Researcher: What stands out at this target site is a phenylalanine exposed where a binder can cover it. The target is an adenylyltransferase/cytidyltransferase family protein from unclassified Desulfovibrio, perhaps one domain of it. The binder is a 94-residue minibinder. Here are the two starting sequences.
Target: MRIAMYPGTFDPLTNGHLSLIRRGCEVFDQIIVAVADNTPKRPLFSHEERVNMAREALKDEPRACVEPFSGLTVEYAAQRGAC
Starting binder: SEEEFKEFLKEAIDALKEKFGEDDEEVIELEEMLKNFNEDDLDEVIVPLLPLADEASDDEQIAVMFLLENGRVILLLIKLKNGEFTVVGEVLLN

Computed backbone of the complex, before any changes:
């Protein structure tokens, strides 16, 4: 089973992001859309709002799941890859 | 290895130059980071890549993803162009 993690701020998730995720689901078995809590720029939406909007946008794509994370992106990927 | 990661970054920078141009401020910053790369600061290089990959464009998109496979974490450079999803670079992180 090949799982890819796609990290980003997603403030909010756009149609461009959706196209990439849906096409990626044809290559991988699952895509984890990892929504970062912190960003160098002040976000338009709160972390919870960004997660909720991403989940709504991807509700019809069962091969994608949305997960919030905080801290370093590489560390989260390592934690998730260990599971 | 550090050499494989530097090659990955060169591929990413070349793809970003093609999309945004050599004179893009963020492309210039990534080139500076490549010159001063420190293997211990992986997130310092990946974090600037994420906003560039977040750009919404229907013609061409560049993304960084992590392939999670049997306890391995493989960094992927992804290009979506004309509907074609291509892995154009990869490097093992652990």
């Amino acid at each position: 089973m090949r799982i890819a993690m796609y990290p980003g701020t997603f403030d909010p998730l756009t149609n461009g992001h959706l196209s990439l995720i849906r096409r990626g689901c044809e290559v991988f078995d699952q895509i984890i859309v990892a929504v970062a809590d912190n960003t160098p720029k002040r976000p338009l939406f709160s972390h919870e709002e960004r997660v909720n909007m991403a989940r709504e946008a991807l509700k019809d794509e069962p091969r994608a799941c949305v997960e919030p994370f905080s801290g370093l992106t590489v560390e989260y990927a390592a934690q998730r890859g260990a599971c | 290895s550090e050499e494989e990661f530097k090659e990955f970054l060169k591929e990413a920078i070349d793809a970003l130059k093609e999309k945004f141009g050599e004179d893009d401020e963020e492309v210039i910053e990534l080139e500076e980071m490549l010159k001063n790369f420190n293997e211990d600061d992986l997130d310092e290089v990946i974090v600037p890549l994420l906003p560039l990959a977040d750009e919404a464009s229907d013609d061409e998109q560049i993304a960084v993803m992590f392939l999670l496979e049997n306890g391995r974490v493989i960094l992927l450079l992804i290009k979506l162009k004309n509907g074609e999803f291509t892995v154009v670079g990869e490097v093992l992180l652990n």

Modeller: That phenylalanine is the target's F28. In the starting model, the binder's L67, L76 and F85 cover it. Strand 1 of the binder pairs with the target's edge strand near I3 and M5, while helix 3 lies by the target's L72, T73 and V74. Both the structures and the verdicts on binding here are computed, read from predicted complexes and how well their interfaces score; nothing is measured.

Researcher: Take D24N/D43G/Q61M, in a loop, helix 3 and strand 1. Is it harmful or helpful?

Modeller: Harmful, apparently, with a large predicted loss, so the start remains the running best. D43 rests against the target's L72, T73 and V74, and its side chain hydrogen-bonds to the backbone of T73 and V74. Q61 bonds to G16's backbone in the same way, and D24 has no steady contact. The variant's pose is unreliable. Glycine has no side chain to replace D43's bonds, which may matter, but the three edits can't be separated.

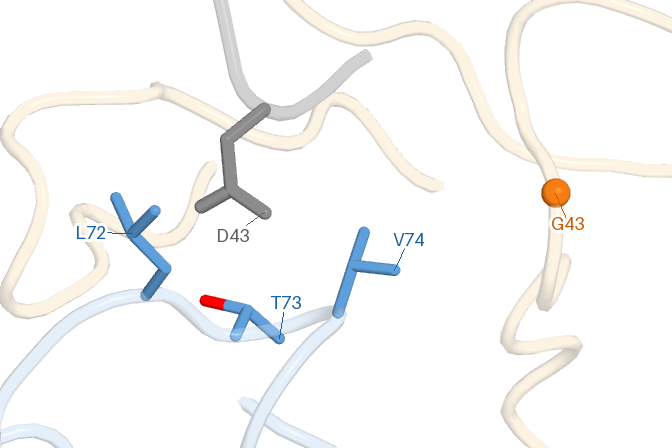
Close-up of D43G, laid onto the earlier design's pose, with the old side chain gray, the new one orange and the target's L72, T73 and V74 blue. The close-ups each come from a single predicted structure, whose polar contacts are dashed; only those that persist from model to model count as bonds in the text.

Researcher: How would E26D/G83P/L93Q, in helix 2 and two loops, change the interaction with the target?

Modeller: It would weaken it greatly, by prediction, and it isn't carried forward. E26 forms a salt bridge with the target's K41, G83's backbone hydrogen-bonds to R23, and L93 only grazes V74. With all three changed, the model can't settle on a binding pose. Proline's rigidity may not suit position 83, though nothing here isolates that edit.

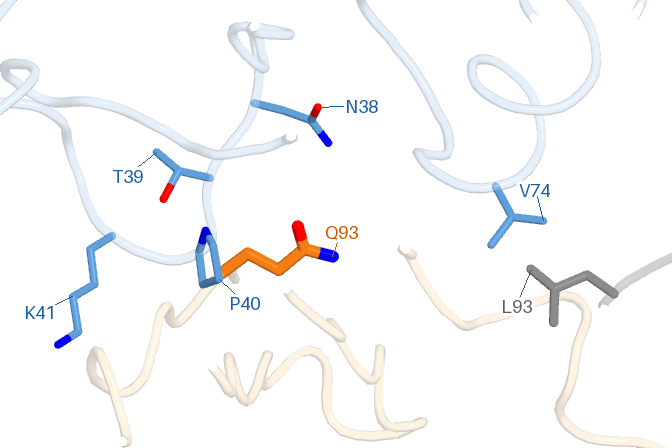
Close-up of L93Q, laid onto the earlier design's pose, with the target's N38, T39, P40, K41 and V74.

Researcher: Is it true that V47D, in helix 3, would leave binding to the target unaffected?

Modeller: No, predicted binding would rise, and V47D joins the running best. V47 merely brushes the target's P40, whereas D47 hydrogen-bonds to T73, including its backbone. I46 also comes to rest against V74. There is a price: D43 loses its bond to T73's backbone and sits near E75, a like charge. The likely gain is a polar side chain meeting a polar partner.

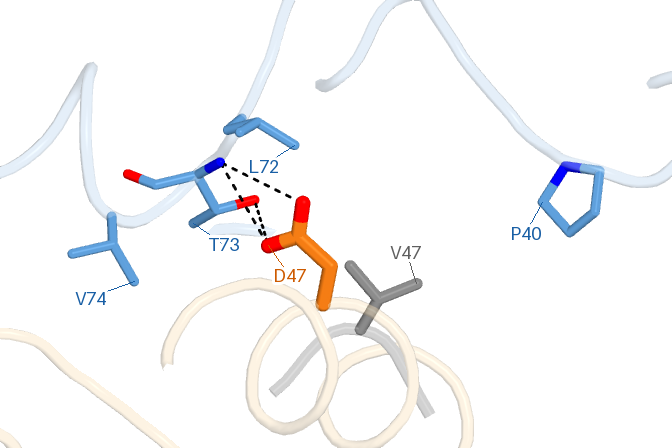
Close-up of V47D with the target's P40, L72, T73 and V74.

Researcher: Does M65Q, in the middle of strand 1, leave binding intact?

Modeller: No, it is predicted to impair binding severely, so the running best stands. M65 lies against the target's Y6 and L20, and with glutamine there the predicted pose falls apart. A polar amide is probably a poor match for that largely hydrophobic surface.

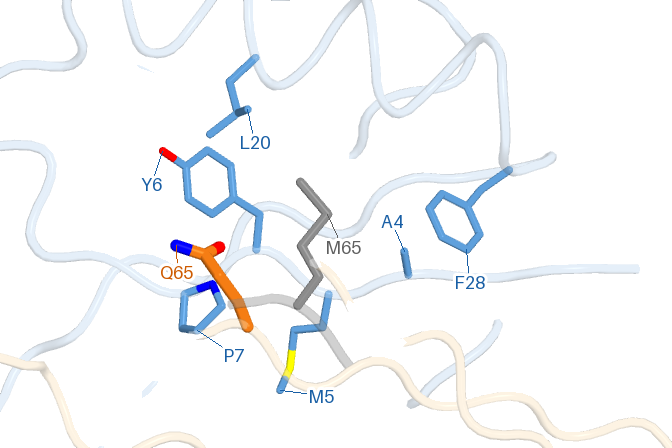
Close-up of M65Q with the target's A4, M5, Y6, P7, L20 and F28.

Researcher: A56N/D58Y/F66Y changes two loop positions and one in strand 1. Harmful or helpful?

Modeller: Harmful, apparently, by a plain predicted margin, and it is dropped. Y66 keeps everything F66 has: backbone pairing with the target's M5, and contact with M5, P7, T73, V74 and A77. A56 rests on G16, but N56 loses that contact; position 58 only skims G16 either way. D43 also lets go of V74. The contacts don't say which edit is responsible.

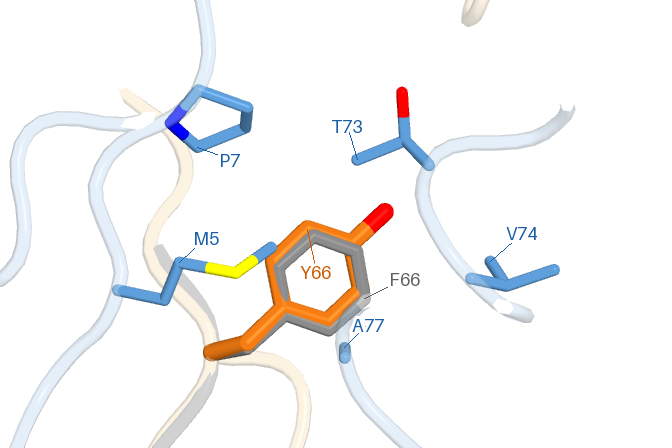
Close-up of F66Y with the target's M5, P7, T73, V74 and A77.

Researcher: How would D54Y, in helix 3, change the interaction with the target?

Modeller: It would weaken it, the prediction says, and the running best is unchanged. D54 sits against the target's Y6, and its backbone hydrogen-bonds to H17. Y54 keeps neither contact. Tyrosine is much larger than aspartate and may simply not fit there.

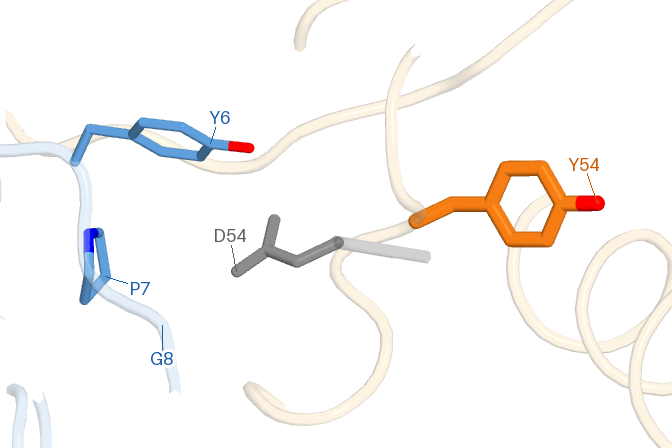
Close-up of D54Y with the target's Y6, P7 and G8.

Researcher: Is it true that L67K, in strand 1, would leave binding to the target unaffected?

Modeller: No, predicted binding would drop sharply, so L67 stays. This leucine covers the target's F28, and the lysine variant has no dependable pose. A charged side chain is probably ill suited to a spot where leucine meets an aromatic ring.

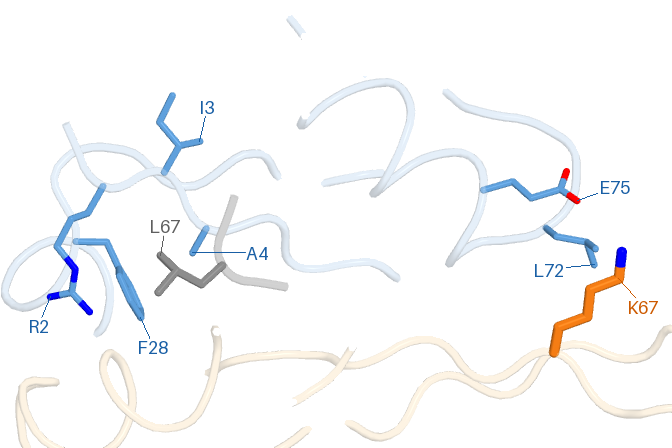
Close-up of L67K, laid onto the earlier design's pose, with the target's R2, I3, A4, F28, L72 and E75.

Researcher: Does L50I/L80F, in helix 3 and strand 2, leave binding intact?

Modeller: Yes, and it improves it, by prediction; both edits are carried forward. I50 keeps the target's P7 but gives up T73. F80 touches the same S19, L20 and R23 as the leucine did. Elsewhere D47 reaches L72, P51 meets P40 and D54 gains a side-chain bond to H17, while A63 leaves L20. The larger ring at 80 may cover its patch better, but the two edits arrive together.

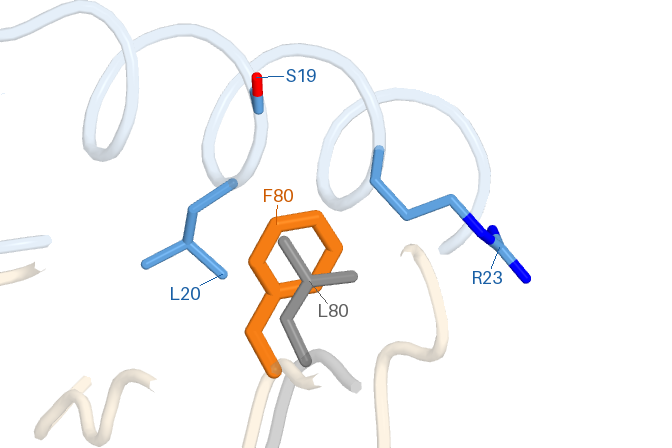
Close-up of L80F with the target's S19, L20 and R23.

Researcher: Now M65Q/L67Y/L93F, two edits in strand 1 and one in a loop. Harmful or helpful?

Modeller: Harmful, apparently, and heavily so in the predictions; none is kept. M65 rests against the target's Y6 and L20, L67 against R2 and F28, and L93 grazes V74. No trustworthy pose survives. M65Q alone already has this effect, so its polarity may be enough to explain the loss, and the variant says little about Y67 or F93.

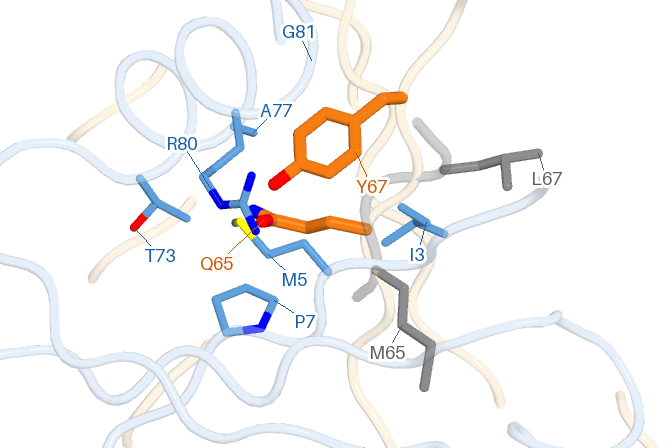
Close-up of M65Q and L67Y, laid onto the earlier design's pose, with the target's I3, M5, P7, T73, A77, R80 and G81.

Researcher: How would P51D/L68F/V73I, in helix 3 and strands 1 and 2, change the interaction with the target?

Modeller: It would strengthen it, according to the model, and all three edits enter the running best. F68 keeps its backbone pairing with the target's I3, and its side chain now reaches I3, M5 and A77 as well as R80 and G81. D51 only skims T9, T39 and P40, and I73 only skims A77, A78 and G81. I50 regains T73 and Q61 gains L20, while D47 loses L72 and M65 loses L20. The broader reach of phenylalanine is a plausible cause, not an isolated one.

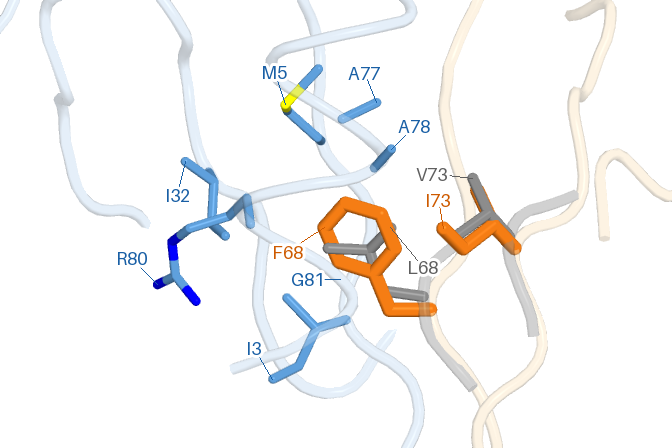
Close-up of L68F and V73I with the target's I3, M5, I32, A77, A78, R80 and G81.

Researcher: Is it true that F68I, a single edit in strand 1, would leave binding to the target unaffected?

Modeller: No, binding would drop, by prediction, so F68 stays. I68 keeps the backbone pairing with the target's I3, but its side chain rests only on R80. G83's backbone bond to R23 disappears too. Isoleucine is probably too small to cover what the ring covers.

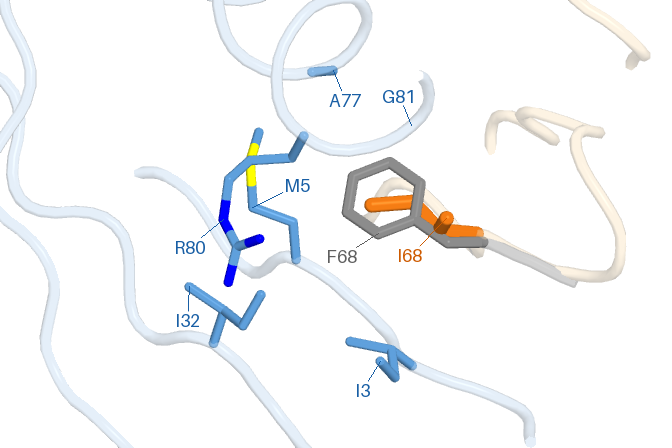
Close-up of F68I with the target's I3, M5, I32, A77, R80 and G81.

Researcher: Does I46P/D47E, at neighboring positions in helix 3, leave binding intact?

Modeller: No, it impairs binding, with a large predicted loss, and the running best holds. E47 keeps the hydrogen bonds to the target's T73 and even adds contact with L72. P46, however, loses V74, and D43 loses L72, though M65 regains L20. Proline tends to disrupt helices, so I46P is the likelier culprit, but the pair isn't split.

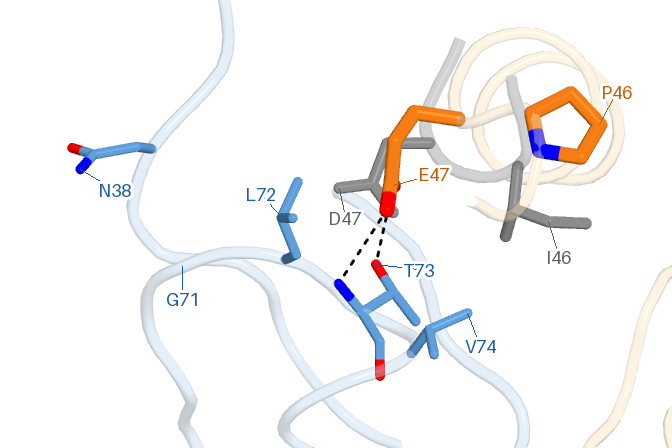
Close-up of I46P and D47E with the target's N38, G71, L72, T73 and V74.

Researcher: S1L/N82D alters the first residue and a later loop. Harmful or helpful?

Modeller: Harmful, apparently, by a plain predicted margin, and it is set aside. Neither position has a steady contact with the target before or after, so the contacts don't explain this result.

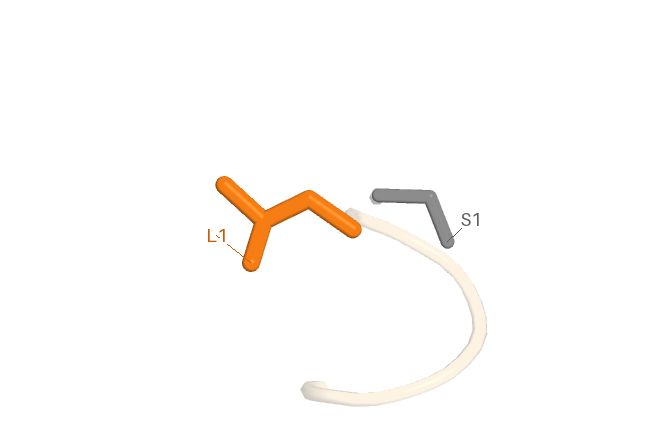
Close-up of S1L, with no target residue close enough to be drawn.

Researcher: How would E26M/I50A/M65R, in helix 2, helix 3 and strand 1, change the interaction with the target?

Modeller: It would weaken it drastically, in the model's view, and nothing is carried over. E26 pairs with the target's K41, I50 sits against P7 and T73, and M65 against Y6. The variant yields no reliable pose. Methionine can't keep the charge pairing at 26, but the other two edits could matter as much.

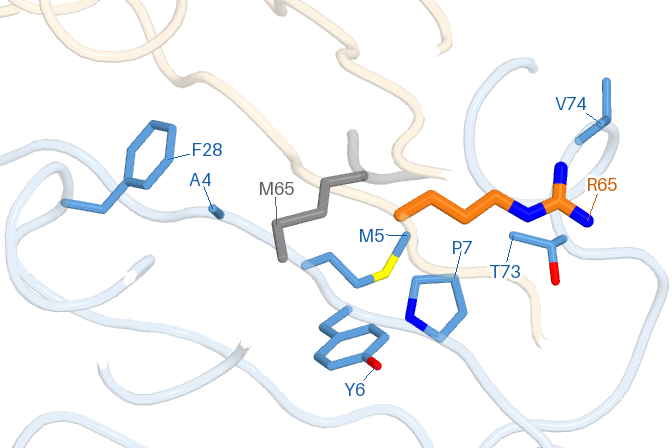
Close-up of M65R with the target's A4, M5, Y6, P7, F28, T73 and V74.

Researcher: Is it true that S57P/E60H, in a loop and strand 1, would leave binding to the target unaffected?

Modeller: Yes, essentially unaffected, by prediction, and the running best is retained. P57 still rests against the target's T14 and H17, and position 60 has no steady contact either way. D54 loses its backbone bond to H17, while M65 gains L20. Keeping the contact at 57 may be why so little changes.

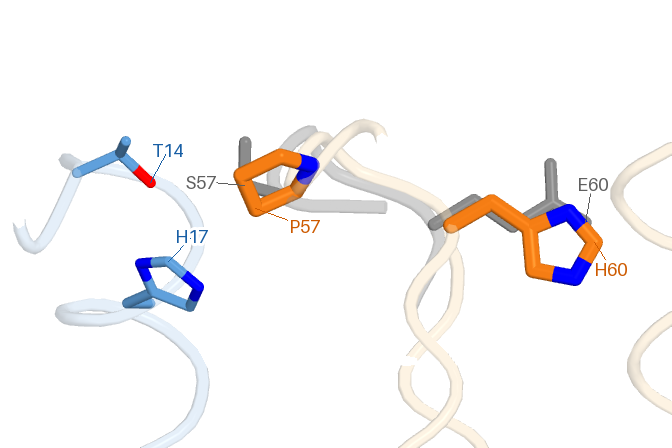
Close-up of S57P and E60H with the target's T14 and H17.

Researcher: Does D47L/E55Q/F68M, two edits in helix 3 and one in strand 1, leave binding intact?

Modeller: No, it is predicted to impair binding, so all three originals stay. L47 only brushes the target's T73, without the hydrogen bonds. Q55 loses the salt bridge to K41. M68 keeps all of F68's contacts. D43 regains bonds to the backbone of T73 and V74, and D51 meets P40, but I46 leaves V74 and I50 leaves T73. Leucine's inability to hydrogen-bond at 47 may contribute; the shares are unknown.

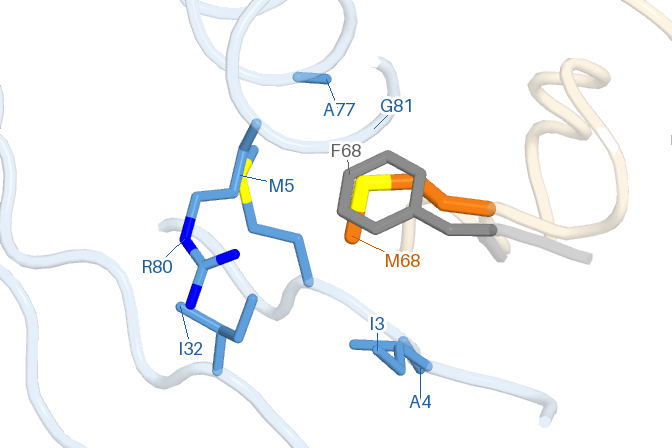
Close-up of F68M with the target's I3, A4, M5, I32, A77, R80 and G81.

Researcher: And E55A/S57D/V64I, in helix 3, a loop and strand 1: harmful or helpful?

Modeller: Neither, apparently; the predicted change is negligible, and the running best stays. A55 gives up the salt bridge to the target's K41, D57 only grazes T14, and D54's backbone loses H17. I64 skims M5, Y6 and P7 just as valine does. The salt bridge at 55 may be worth little, unless another edit offsets its loss.

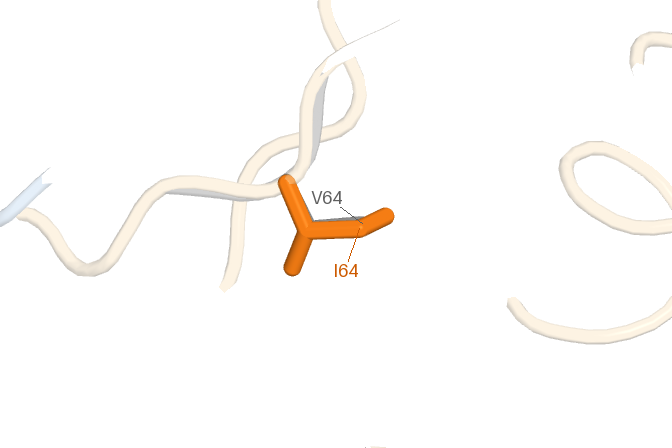
Close-up of V64I, with no target residue close enough to be drawn.

Researcher: How would I50F/E69L/L76Y, in helix 3 and strands 1 and 2, change the interaction with the target?

Modeller: It would weaken it, by prediction, and the running best is unchanged. F50 still meets the target's P7 and T73, and Y76 still covers F28. L69 only skims M1 and R2, where E69 rests against R2. D43 loses V74 and Q61 loses L20, though M65 gains L20. Losing a negative charge beside R2 may hurt, but the edits aren't separated.

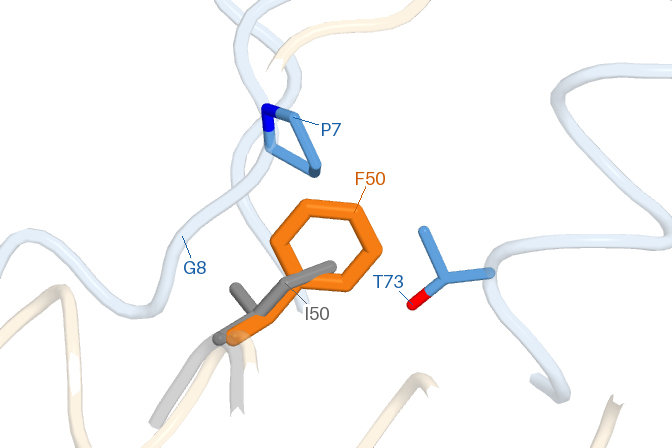
Close-up of I50F with the target's P7, G8 and T73.

Researcher: Is it true that Q61M alone, in strand 1, would leave binding to the target unaffected?

Modeller: Yes, essentially unaffected, the model suggests, so Q61 stays. M61 loses the side-chain bond to the backbone of the target's G16 but still rests on G16 and L20, and adds H17. The extra nonpolar contact may make up for the lost bond.

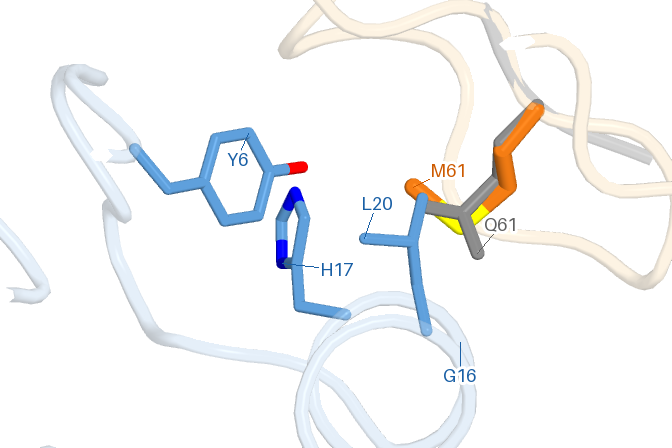
Close-up of Q61M with the target's Y6, G16, H17 and L20.

Researcher: Which design stands as the overall best?

Modeller: The one carrying V47D, L50I/L80F and P51D/L68F/V73I. It is predicted to be far better than the start, though whether it really binds is unknown.
Final binder: SEEEFKEFLKEAIDALKEKFGEDDEEVIELEEMLKNFNEDDLDEVIDPLIDLADEASDDEQIAVMFLFENGRIILLLIKFKNGEFTVVGEVLLN

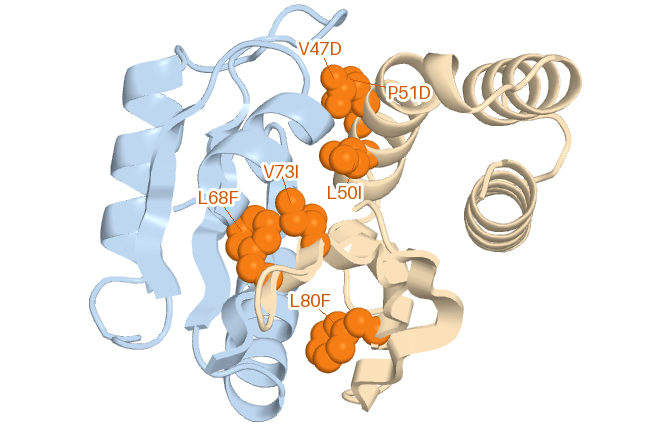
The whole final complex, target pale blue and binder pale orange, with side chains that differ from the start as orange spheres.

Researcher: What does this target want from a binder?

Modeller: The predictions favor a strand that pairs with the target's I3 and M5 and carries nonpolar side chains. Position 65 needs one against Y6: glutamine alone is very costly, and arginine appears in a variant that fails as badly. Position 67 should stay nonpolar over F28; lysine is very costly there, and tyrosine has no clean test. At 68, phenylalanine beats isoleucine, while methionine is tried only in a losing combination.

Helix 3 needs polarity in the right places. Aspartate at 47 suits T73 better than valine does; glutamate keeps those bonds, but its variant also contains I46P. At 54, aspartate is favored over tyrosine near Y6 and H17. D43 probably matters too: it is lost in a failing triple whose Q61M is harmless alone in a later background, though D24N remains a possible cause.

Phenylalanine at 80 looks suitable against S19, L20 and R23, with its credit shared with L50I. Positions 57, 60, 61 and 64 appear tolerant of the changes tried, and 55 may be.

What to avoid is polar or charged side chains at 65, lysine at 67 and, more tentatively, proline at 46 or 83. Keeping E26 opposite K41 is also prudent, since both variants that change it fail badly, though always alongside other edits.